Biochemist: The target is a thioesterase domain-containing protein from Rhodobacterales: MHTIDTNLLAPIPIDQLRTLSGVELFKRVIAGDLPAPQVCGVANEWMLEIEEGRALWEASPPANFVNPMGGVHGGWAMTVLDTALGCAVHSMLPAGIGYTTMEVKTNLTRAPKVGERYLCEGKILTAGRRTATAEAKLIDAQNRVVAFGTTTCLILEF

The starting nanobody, numbered sequentially along its chain, is: QVQLQESGGGLEQPGGSLRLSCATSGVKASFSLMGWYRQAPGKQRELVATFRRGGKSEYADFVEGRFTISRDNAKNTVYLQMNGLRPEDTAVYYCHAVRFSVFEASEYDYWGQGTQVTVSS

Co-folded model of the target and the binder:
Amino acid sequence: MHTIDTNLLAPIPIDQLRTLSGVELFKRVIAGDLPAPQVCGVANEWMLEIEEGRALWEASPPANFVNPMGGVHGGWAMTVLDTALGCAVHSMLPAGIGYTTMEVKTNLTRAPKVGERYLCEGKILTAGRRTATAEAKLIDAQNRVVAFGTTTCLILEF
Amino acid sequence: QVQLQESGGGLEQPGGSLRLSCATSGVKASFSLMGWYRQAPGKQRELVATFRRGGKSEYADFVEGRFTISRDNAKNTVYLQMNGLRPEDTAVYYCHAVRFSVFEASEYDYWGQGTQVTVSS
């Protein structure tokens, strides 16, 4: 399990976004050569693997995502899915090309628990000139599906 | 297909140094776990060193601070710097990597062919 290091959380410098492909950028984030975005600390989500068309994340719901009933807010799983979906899209893109999320559809199928470890994988479905789509799945330690979703992203220049 | 290829082994004197390298091919990816194992004749393969994202490196007790695992992401290469070599370090050293597929609910282990390290007695 990853130990959170909040001292490494920062936006990725724009010059790195312009000079590195999505995969190259994310390899450096995984290695600790570039900072992880601040949302990683908020959702306690951390990238484990990256390749063209695929991003693997680990995540564990922090206590700050508890809803009024004492369970984990559905937005936590939605955030983790959105991250994996977007990274799968970004992993297809050359230097200087990025994306913005237009739509995320999610299904929440099993309640996650604070402090438990989950894995989320985003996987490209289609990649066109102007749009891309991806799917993602979030599982618990027993390989049971906790949530899944899809995204449509707009491709854009930095 | 993912392939791991070790290099840098050889014959060395006690107290000497070697730097092992592991090149990866067939996947443009970071693996979730990478490390080095070793196997001496007649013994079970044993962990030497591993690392995970976030900078934590783990070493077997017998390393006693003599070896350092590192990574060059630009070259997609993992290293094991071995200092203070001892005759008991004689073994075949294997690179190891793990890739996990959520969609297939499967963990994939990848092993290199091994590189011989021999430390004269």

Structural biologist: Every structure and outcome here is computed, and none has experimental confirmation.

Biochemist: Is the binder candidate Ala29→Asn/Arg53→Lys/Phe103→Glu predicted to improve on the start?

Structural biologist: No, it is a step backward, with no reliable pose. Originally, Ala29 in CDR1 rests against target Glu51, while Arg53 in CDR2 touches target Ile30 and hydrogen-bonds to the Met47 backbone. Phe103 in CDR3 lies across target Glu121, Lys123, Glu135, Ala136 and Lys137. Glutamate there may be repelled by the acidic residues, but the replacements cannot be judged separately. The start remains the working design.

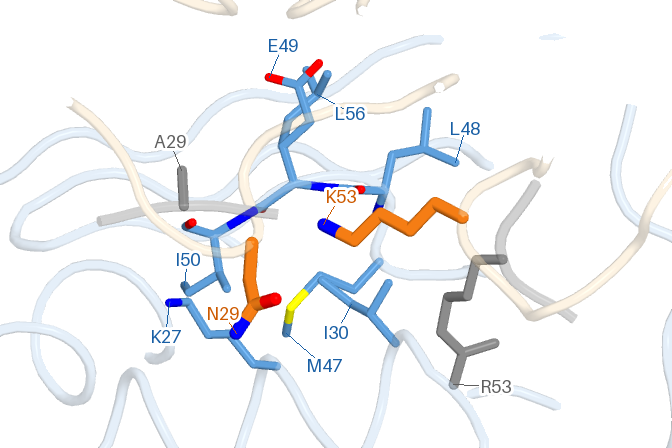
Arg53→Lys/Ala29→Asn is overlaid on the earlier pose near target Ile30, Met47 and Ile50, with old side chains gray, new ones orange and target residues blue. These views use one predicted model apiece and draw its polar contacts as dashes; the text counts only contacts that most of the models share.

Biochemist: Is Phe100→Arg/Val102→Ile, in CDR3, bad news for predicted binding?

Structural biologist: Yes, bad news, and the binder cannot be placed with confidence. Phe100 normally meets target Leu56, Leu119 and Ile139, and Val102 sits against Leu119, Glu121, Lys137 and Ile139. Arginine would bring charge onto a greasy patch and isoleucine might crowd it, so either could be responsible.

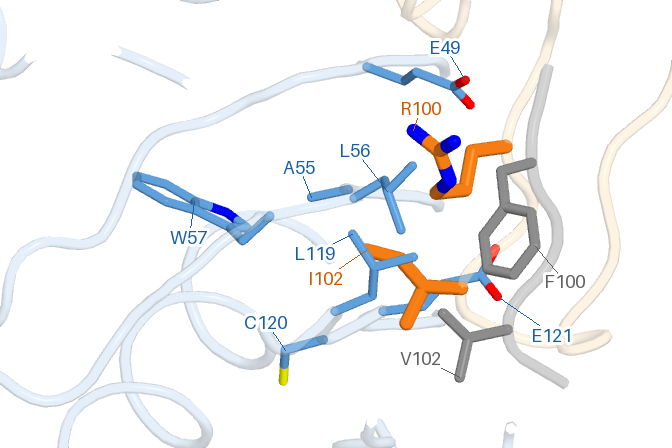
Phe100→Arg/Val102→Ile is overlaid on the earlier pose beside target Leu56, Leu119 and Glu121.

Biochemist: Up, down or flat: expected binding after Ser30→Asn/Phe100→Leu/Phe103→Leu?

Structural biologist: Down, with no dependable pose. Ser30 in CDR1 hydrogen-bonds to target Ile50, backbone to backbone, which asparagine could also do in principle. The leucines stay hydrophobic but lack the broad, flat rings that cover the target's strands. That is a plausible cause, though not an isolated one.

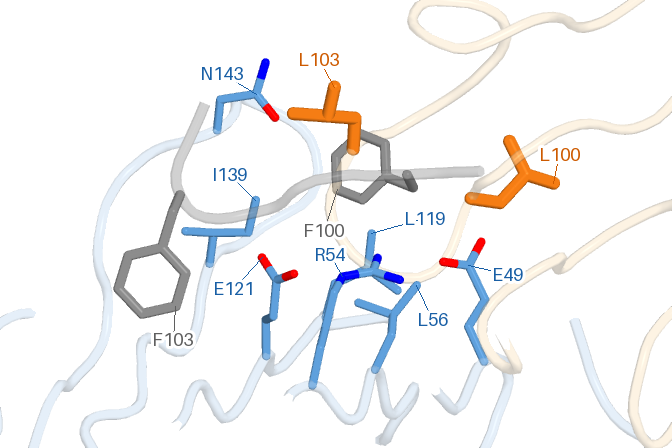
Phe100→Leu/Phe103→Leu appears on the earlier pose with target Leu56, Leu119 and Glu121.

Biochemist: Is modelled binding better after Ser32→Gly, or not?

Structural biologist: It's worse, and the placement becomes uncertain. Ser32 in CDR1 nestles against target Leu48 and Glu49, hydrogen-bonding to Glu49 through both backbone and side chain. Glycine removes the hydroxyl and loosens the backbone, either of which could undermine that attachment.

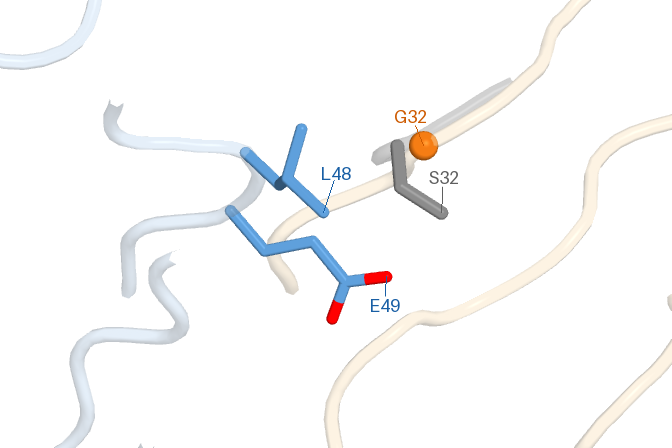
Ser32→Gly appears on the earlier pose beside target Leu48 and Glu49.

Biochemist: Does Val27→Ser/Phe103→Tyr reduce the binder's predicted hold?

Structural biologist: Yes, the predicted hold is reduced, and no clear pose emerges. Val27 in CDR1 leans on target Glu51, and serine offers less surface for that. Tyrosine keeps the ring at 103 but adds a hydroxyl that may be hard to accommodate. Their separate effects are unknown.

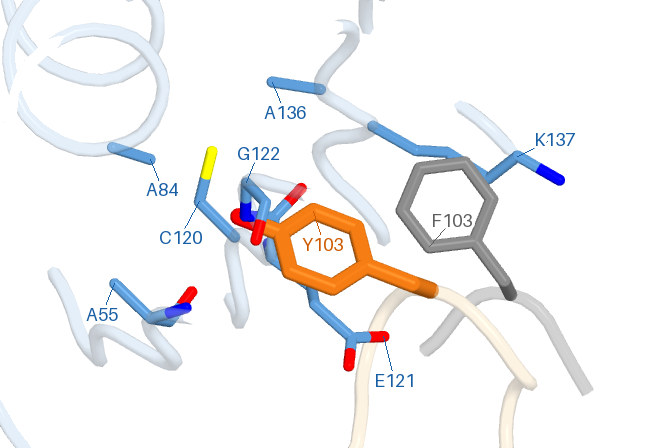
Phe103→Tyr is laid onto the earlier pose near target Glu121, Ala136 and Lys137.

Biochemist: Is Val102→Phe/Phe103→Asp predicted to be an improvement?

Structural biologist: No, a step backward, without a trustworthy pose. Both original residues make backbone hydrogen bonds to target Glu121 and press against Lys137. Phenylalanine may be too large for the valine's space, while aspartate swaps a ring for negative charge near target Glu121 and Glu135. The working design is still the start.

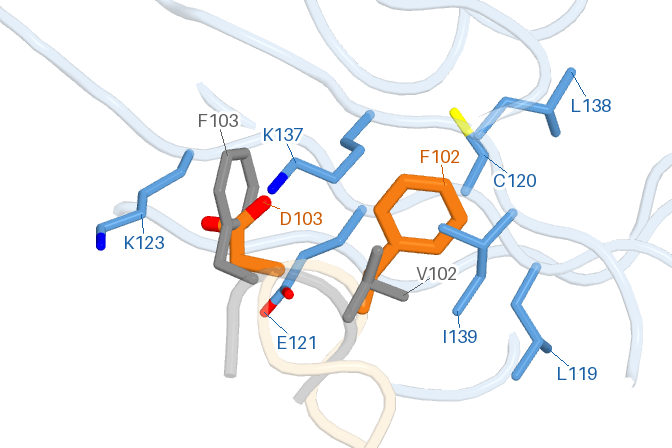
Val102→Phe/Phe103→Asp is laid onto the earlier pose near target Glu121, Lys123 and Lys137.

Biochemist: Is Gly55→Arg, in CDR2, bad news for computed binding?

Structural biologist: No, it's good news. The glycine has no consistent contact with the target, and the arginine comes close to target Arg117. Like charges ordinarily repel, so these contacts don't explain the gain. Arg55 joins the working design.

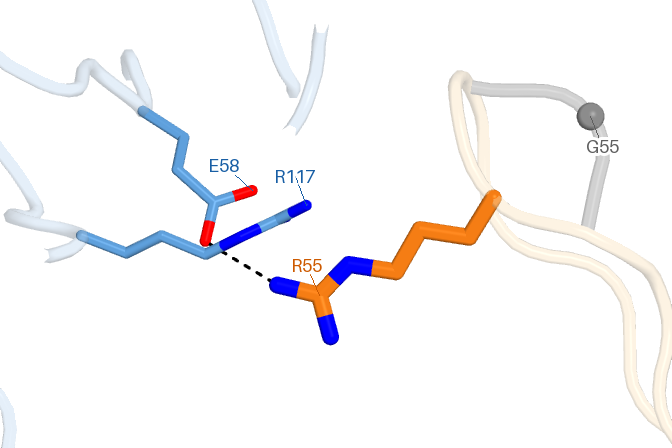
Gly55→Arg is shown near target Glu58 and Arg117, with the old binder laid onto the new pose.

Biochemist: Up, down or flat: predicted binding after Lys28→Asn/Ser30→Trp/Arg53→Thr?

Structural biologist: Up, by a lot. In CDR1, Lys28 only grazes the target, whereas Asn28 hydrogen-bonds to Glu24 and Lys27 on a target helix. Trp30 keeps the backbone bond to target Ile50 and lays its large ring against Ile30 and Ala31. Arg53 had touched target Ile30 and bonded to the backbone of Val29, Ile30 and Met47; the shorter Thr53 instead rests on Leu48 and bonds to its backbone. Threonine may make room for tryptophan, but the credit belongs to the set, and all three are carried forward.

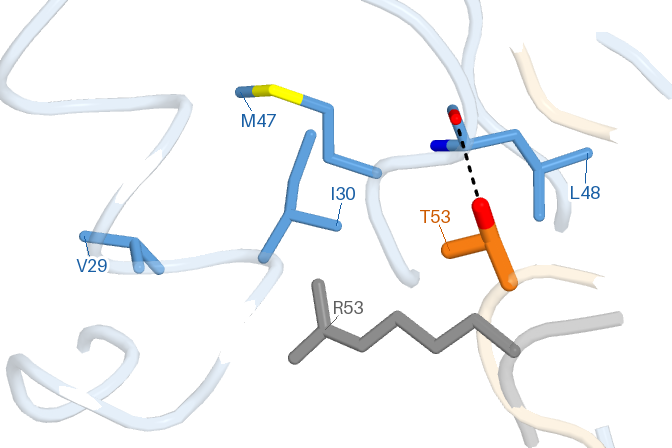
Arg53→Thr is shown with target Val29, Ile30, Met47 and Leu48.

Biochemist: Is expected binding better after Phe103→Leu alone, or not?

Structural biologist: It's worse. Leucine keeps the backbone bond to target Glu121 and still touches Glu121, Lys123 and Lys137, but no longer reaches Glu135 or Ala136. Binder Ser101 gains a hydrogen bond to target Glu121, and binder Glu104 a salt bridge with target Lys123, yet these don't compensate. The ring's wider coverage appears to matter, and Phe103 stays.

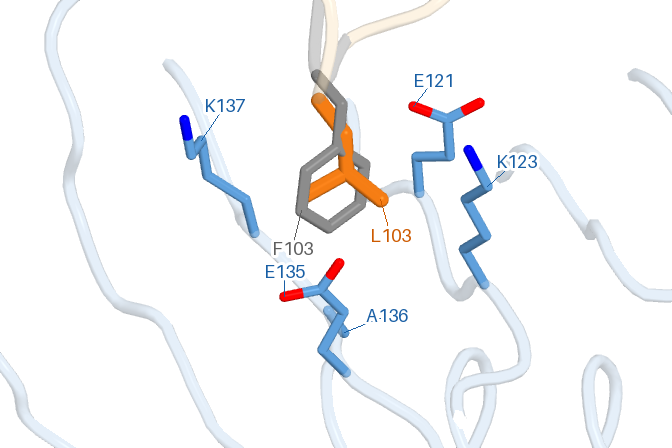
Phe103→Leu is shown among target Glu121, Lys123, Glu135, Ala136 and Lys137.

Biochemist: Does Ala29→Val reduce the modelled hold on the target?

Structural biologist: Yes, sharply, and the binder has no convincing placement. Alanine sits against target Glu51 with just a methyl group. Valine branches right beside the backbone, so it probably crowds that strand or distorts CDR1 between Asn28 and Trp30.

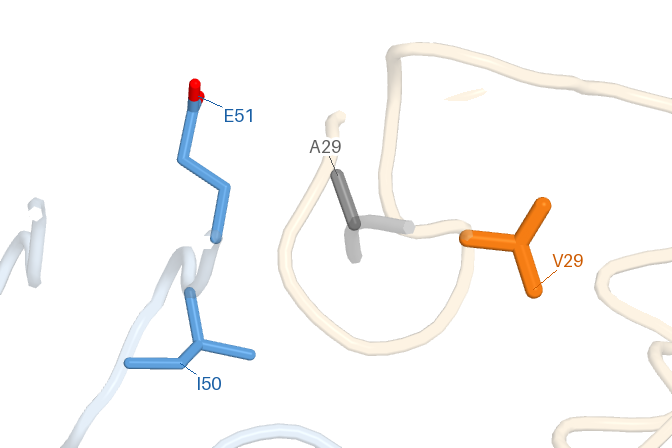
Ala29→Val is overlaid on the earlier pose beside target Ile50 and Glu51.

Biochemist: Is Ala29→Ile predicted to improve on the working design?

Structural biologist: No, it is a large step backward, again without a reliable pose. Isoleucine is branched like valine and larger still. Together they suggest that a close fit beside target Glu51 matters more than added hydrophobic surface. Ala29 stays.

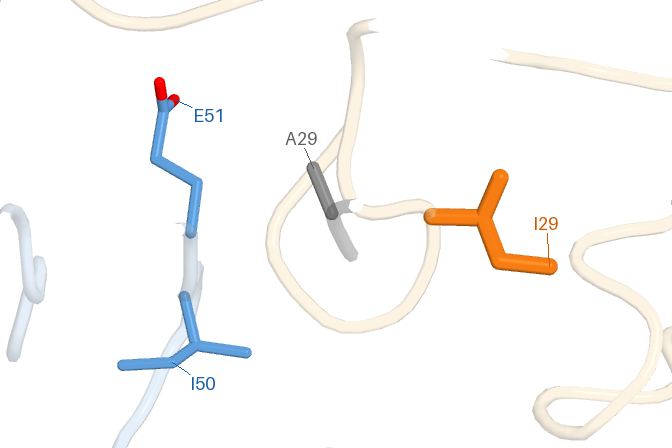
Ala29→Ile is overlaid on the earlier pose beside target Ile50 and Glu51.

Biochemist: Is Arg99→Thr/Phe100→Leu bad news for predicted binding?

Structural biologist: Yes, bad news, and the binder adopts a different pose. In the working design, Arg99 in CDR3 forms a salt bridge with target Glu51 and lies against Arg54 despite their like charges. Phe100 covers target Leu56 and Leu119, with backbone hydrogen bonds to Glu49 and Arg54. Afterward, Thr99 has no stable partner and Leu100 touches target Met1 instead. The original pair probably helps set the binder's position, though neither is changed alone.

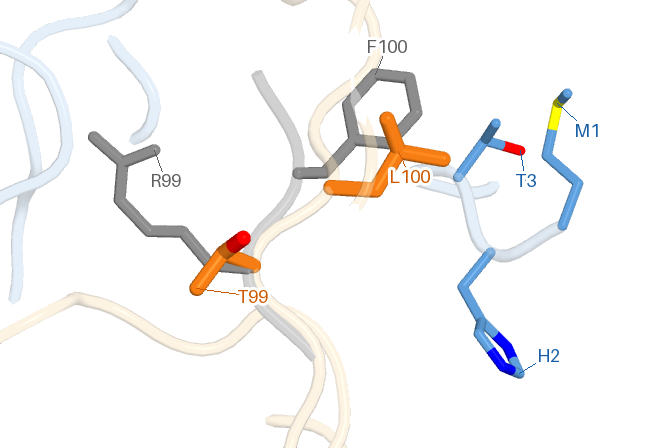
Arg99→Thr/Phe100→Leu is shown near target Met1, His2 and Thr3, with the old binder laid onto the new pose.

Biochemist: Up, down or flat: computed binding after Ser32→Tyr?

Structural biologist: Far down, with the pose unresolved. Tyrosine has a hydroxyl too, but on a bulky ring unlikely to fit where serine meets target Leu48 and Glu49. Since glycine also fares worse, this position seems to need a small side chain that can hydrogen-bond.

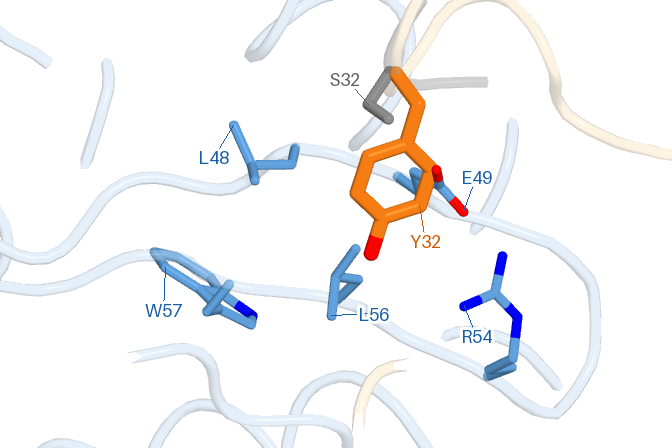
Ser32→Tyr appears on the earlier pose with target Leu48, Glu49 and Leu56.

Biochemist: Is predicted binding better after Arg55→Ile/Phe103→Tyr, or not?

Structural biologist: It's much worse, and no pose is dependable. In the working design, Arg55 only brushes target Met1, His2 and Thr3, which says little about why replacing it would matter. Tyrosine again adds a hydroxyl where Phe103 fits against target Ala136 and its neighbours. Both candidates with Tyr103 lose ground, but each carries another replacement, so tyrosine remains only a suspect.

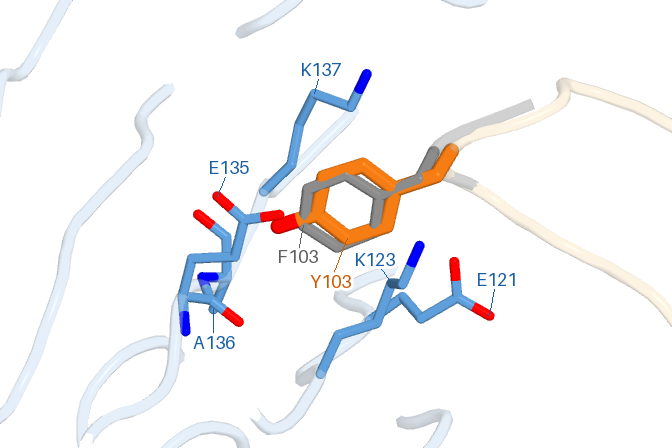
Phe103→Tyr is shown among target Glu121, Lys123, Glu135, Ala136 and Lys137.

Biochemist: Does Leu33→Ala/Ala105→Leu reduce the expected hold?

Structural biologist: No, the expected hold becomes firmer. Position 33 in CDR1 makes no lasting target contact with either side chain. Nor does Ala105 in the working design's CDR3, whereas the longer Leu105 reaches Asn143 in a target loop. Meanwhile, binder Ser32 loses touch with target Leu48. The new packing may help, but so might an indirect effect of Ala33 on loop shape. Both are kept.

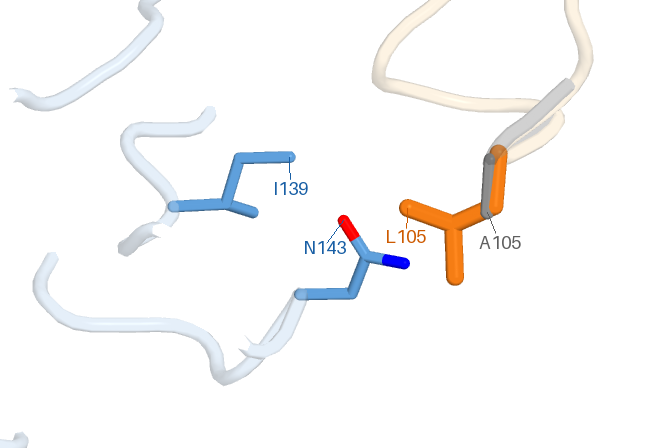
Ala105→Leu is shown beside target Ile139 and Asn143.

Biochemist: Which design comes out best overall?

Structural biologist: The one carrying Lys28→Asn/Ser30→Trp/Leu33→Ala/Arg53→Thr/Gly55→Arg/Ala105→Leu, which has a confidently modelled interface and is predicted to bind far better than the start: QVQLQESGGGLEQPGGSLRLSCATSGVNAWFSAMGWYRQAPGKQRELVATFRTGRKSEYADFVEGRFTISRDNAKNTVYLQMNGLRPEDTAVYYCHAVRFSVFELSEYDYWGQGTQVTVSS

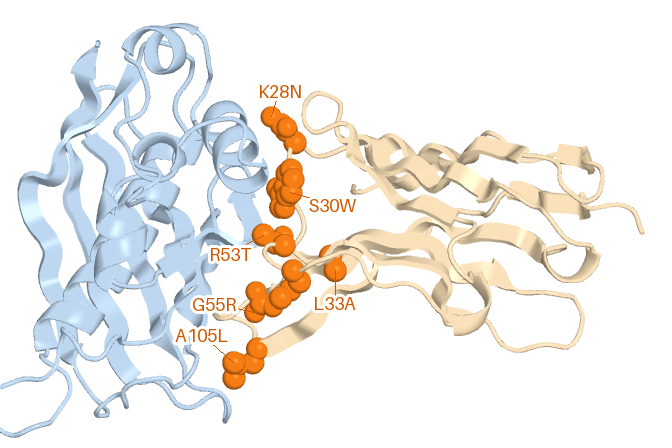
The whole final complex shows the target in pale blue and the binder in pale orange, with side chains that differ from the start as orange spheres.

Biochemist: What does this target want from a binder?

Structural biologist: The predictions favor a CDR3 that lies across the target's strands, secured by backbone hydrogen bonds. That means a positive Arg99 for target Glu51, an aromatic Phe100 over Leu56 and Leu119, a compact Val102 beside Ile139, and Phe103 reaching Glu135 and Ala136. In CDR1, they favor a tiny Ala29 against target Glu51 and a small, hydrogen-bonding Ser32 at Glu49.

Around that core, they favor polar Asn28 and bulky Trp30 on the target helix together with Thr53 at Leu48, and Leu105 at target Asn143 together with Ala33. Arg55 helps on its own and forms a salt bridge with target Glu58 in the final model, although its contacts vary between designs.

They disfavor branched side chains at binder position 29, glycine or tyrosine at 32, and leucine at 103. Charge at 100 or 103, extra bulk at 102 and tyrosine at 103 also look worth avoiding, though that evidence comes only from combined replacements.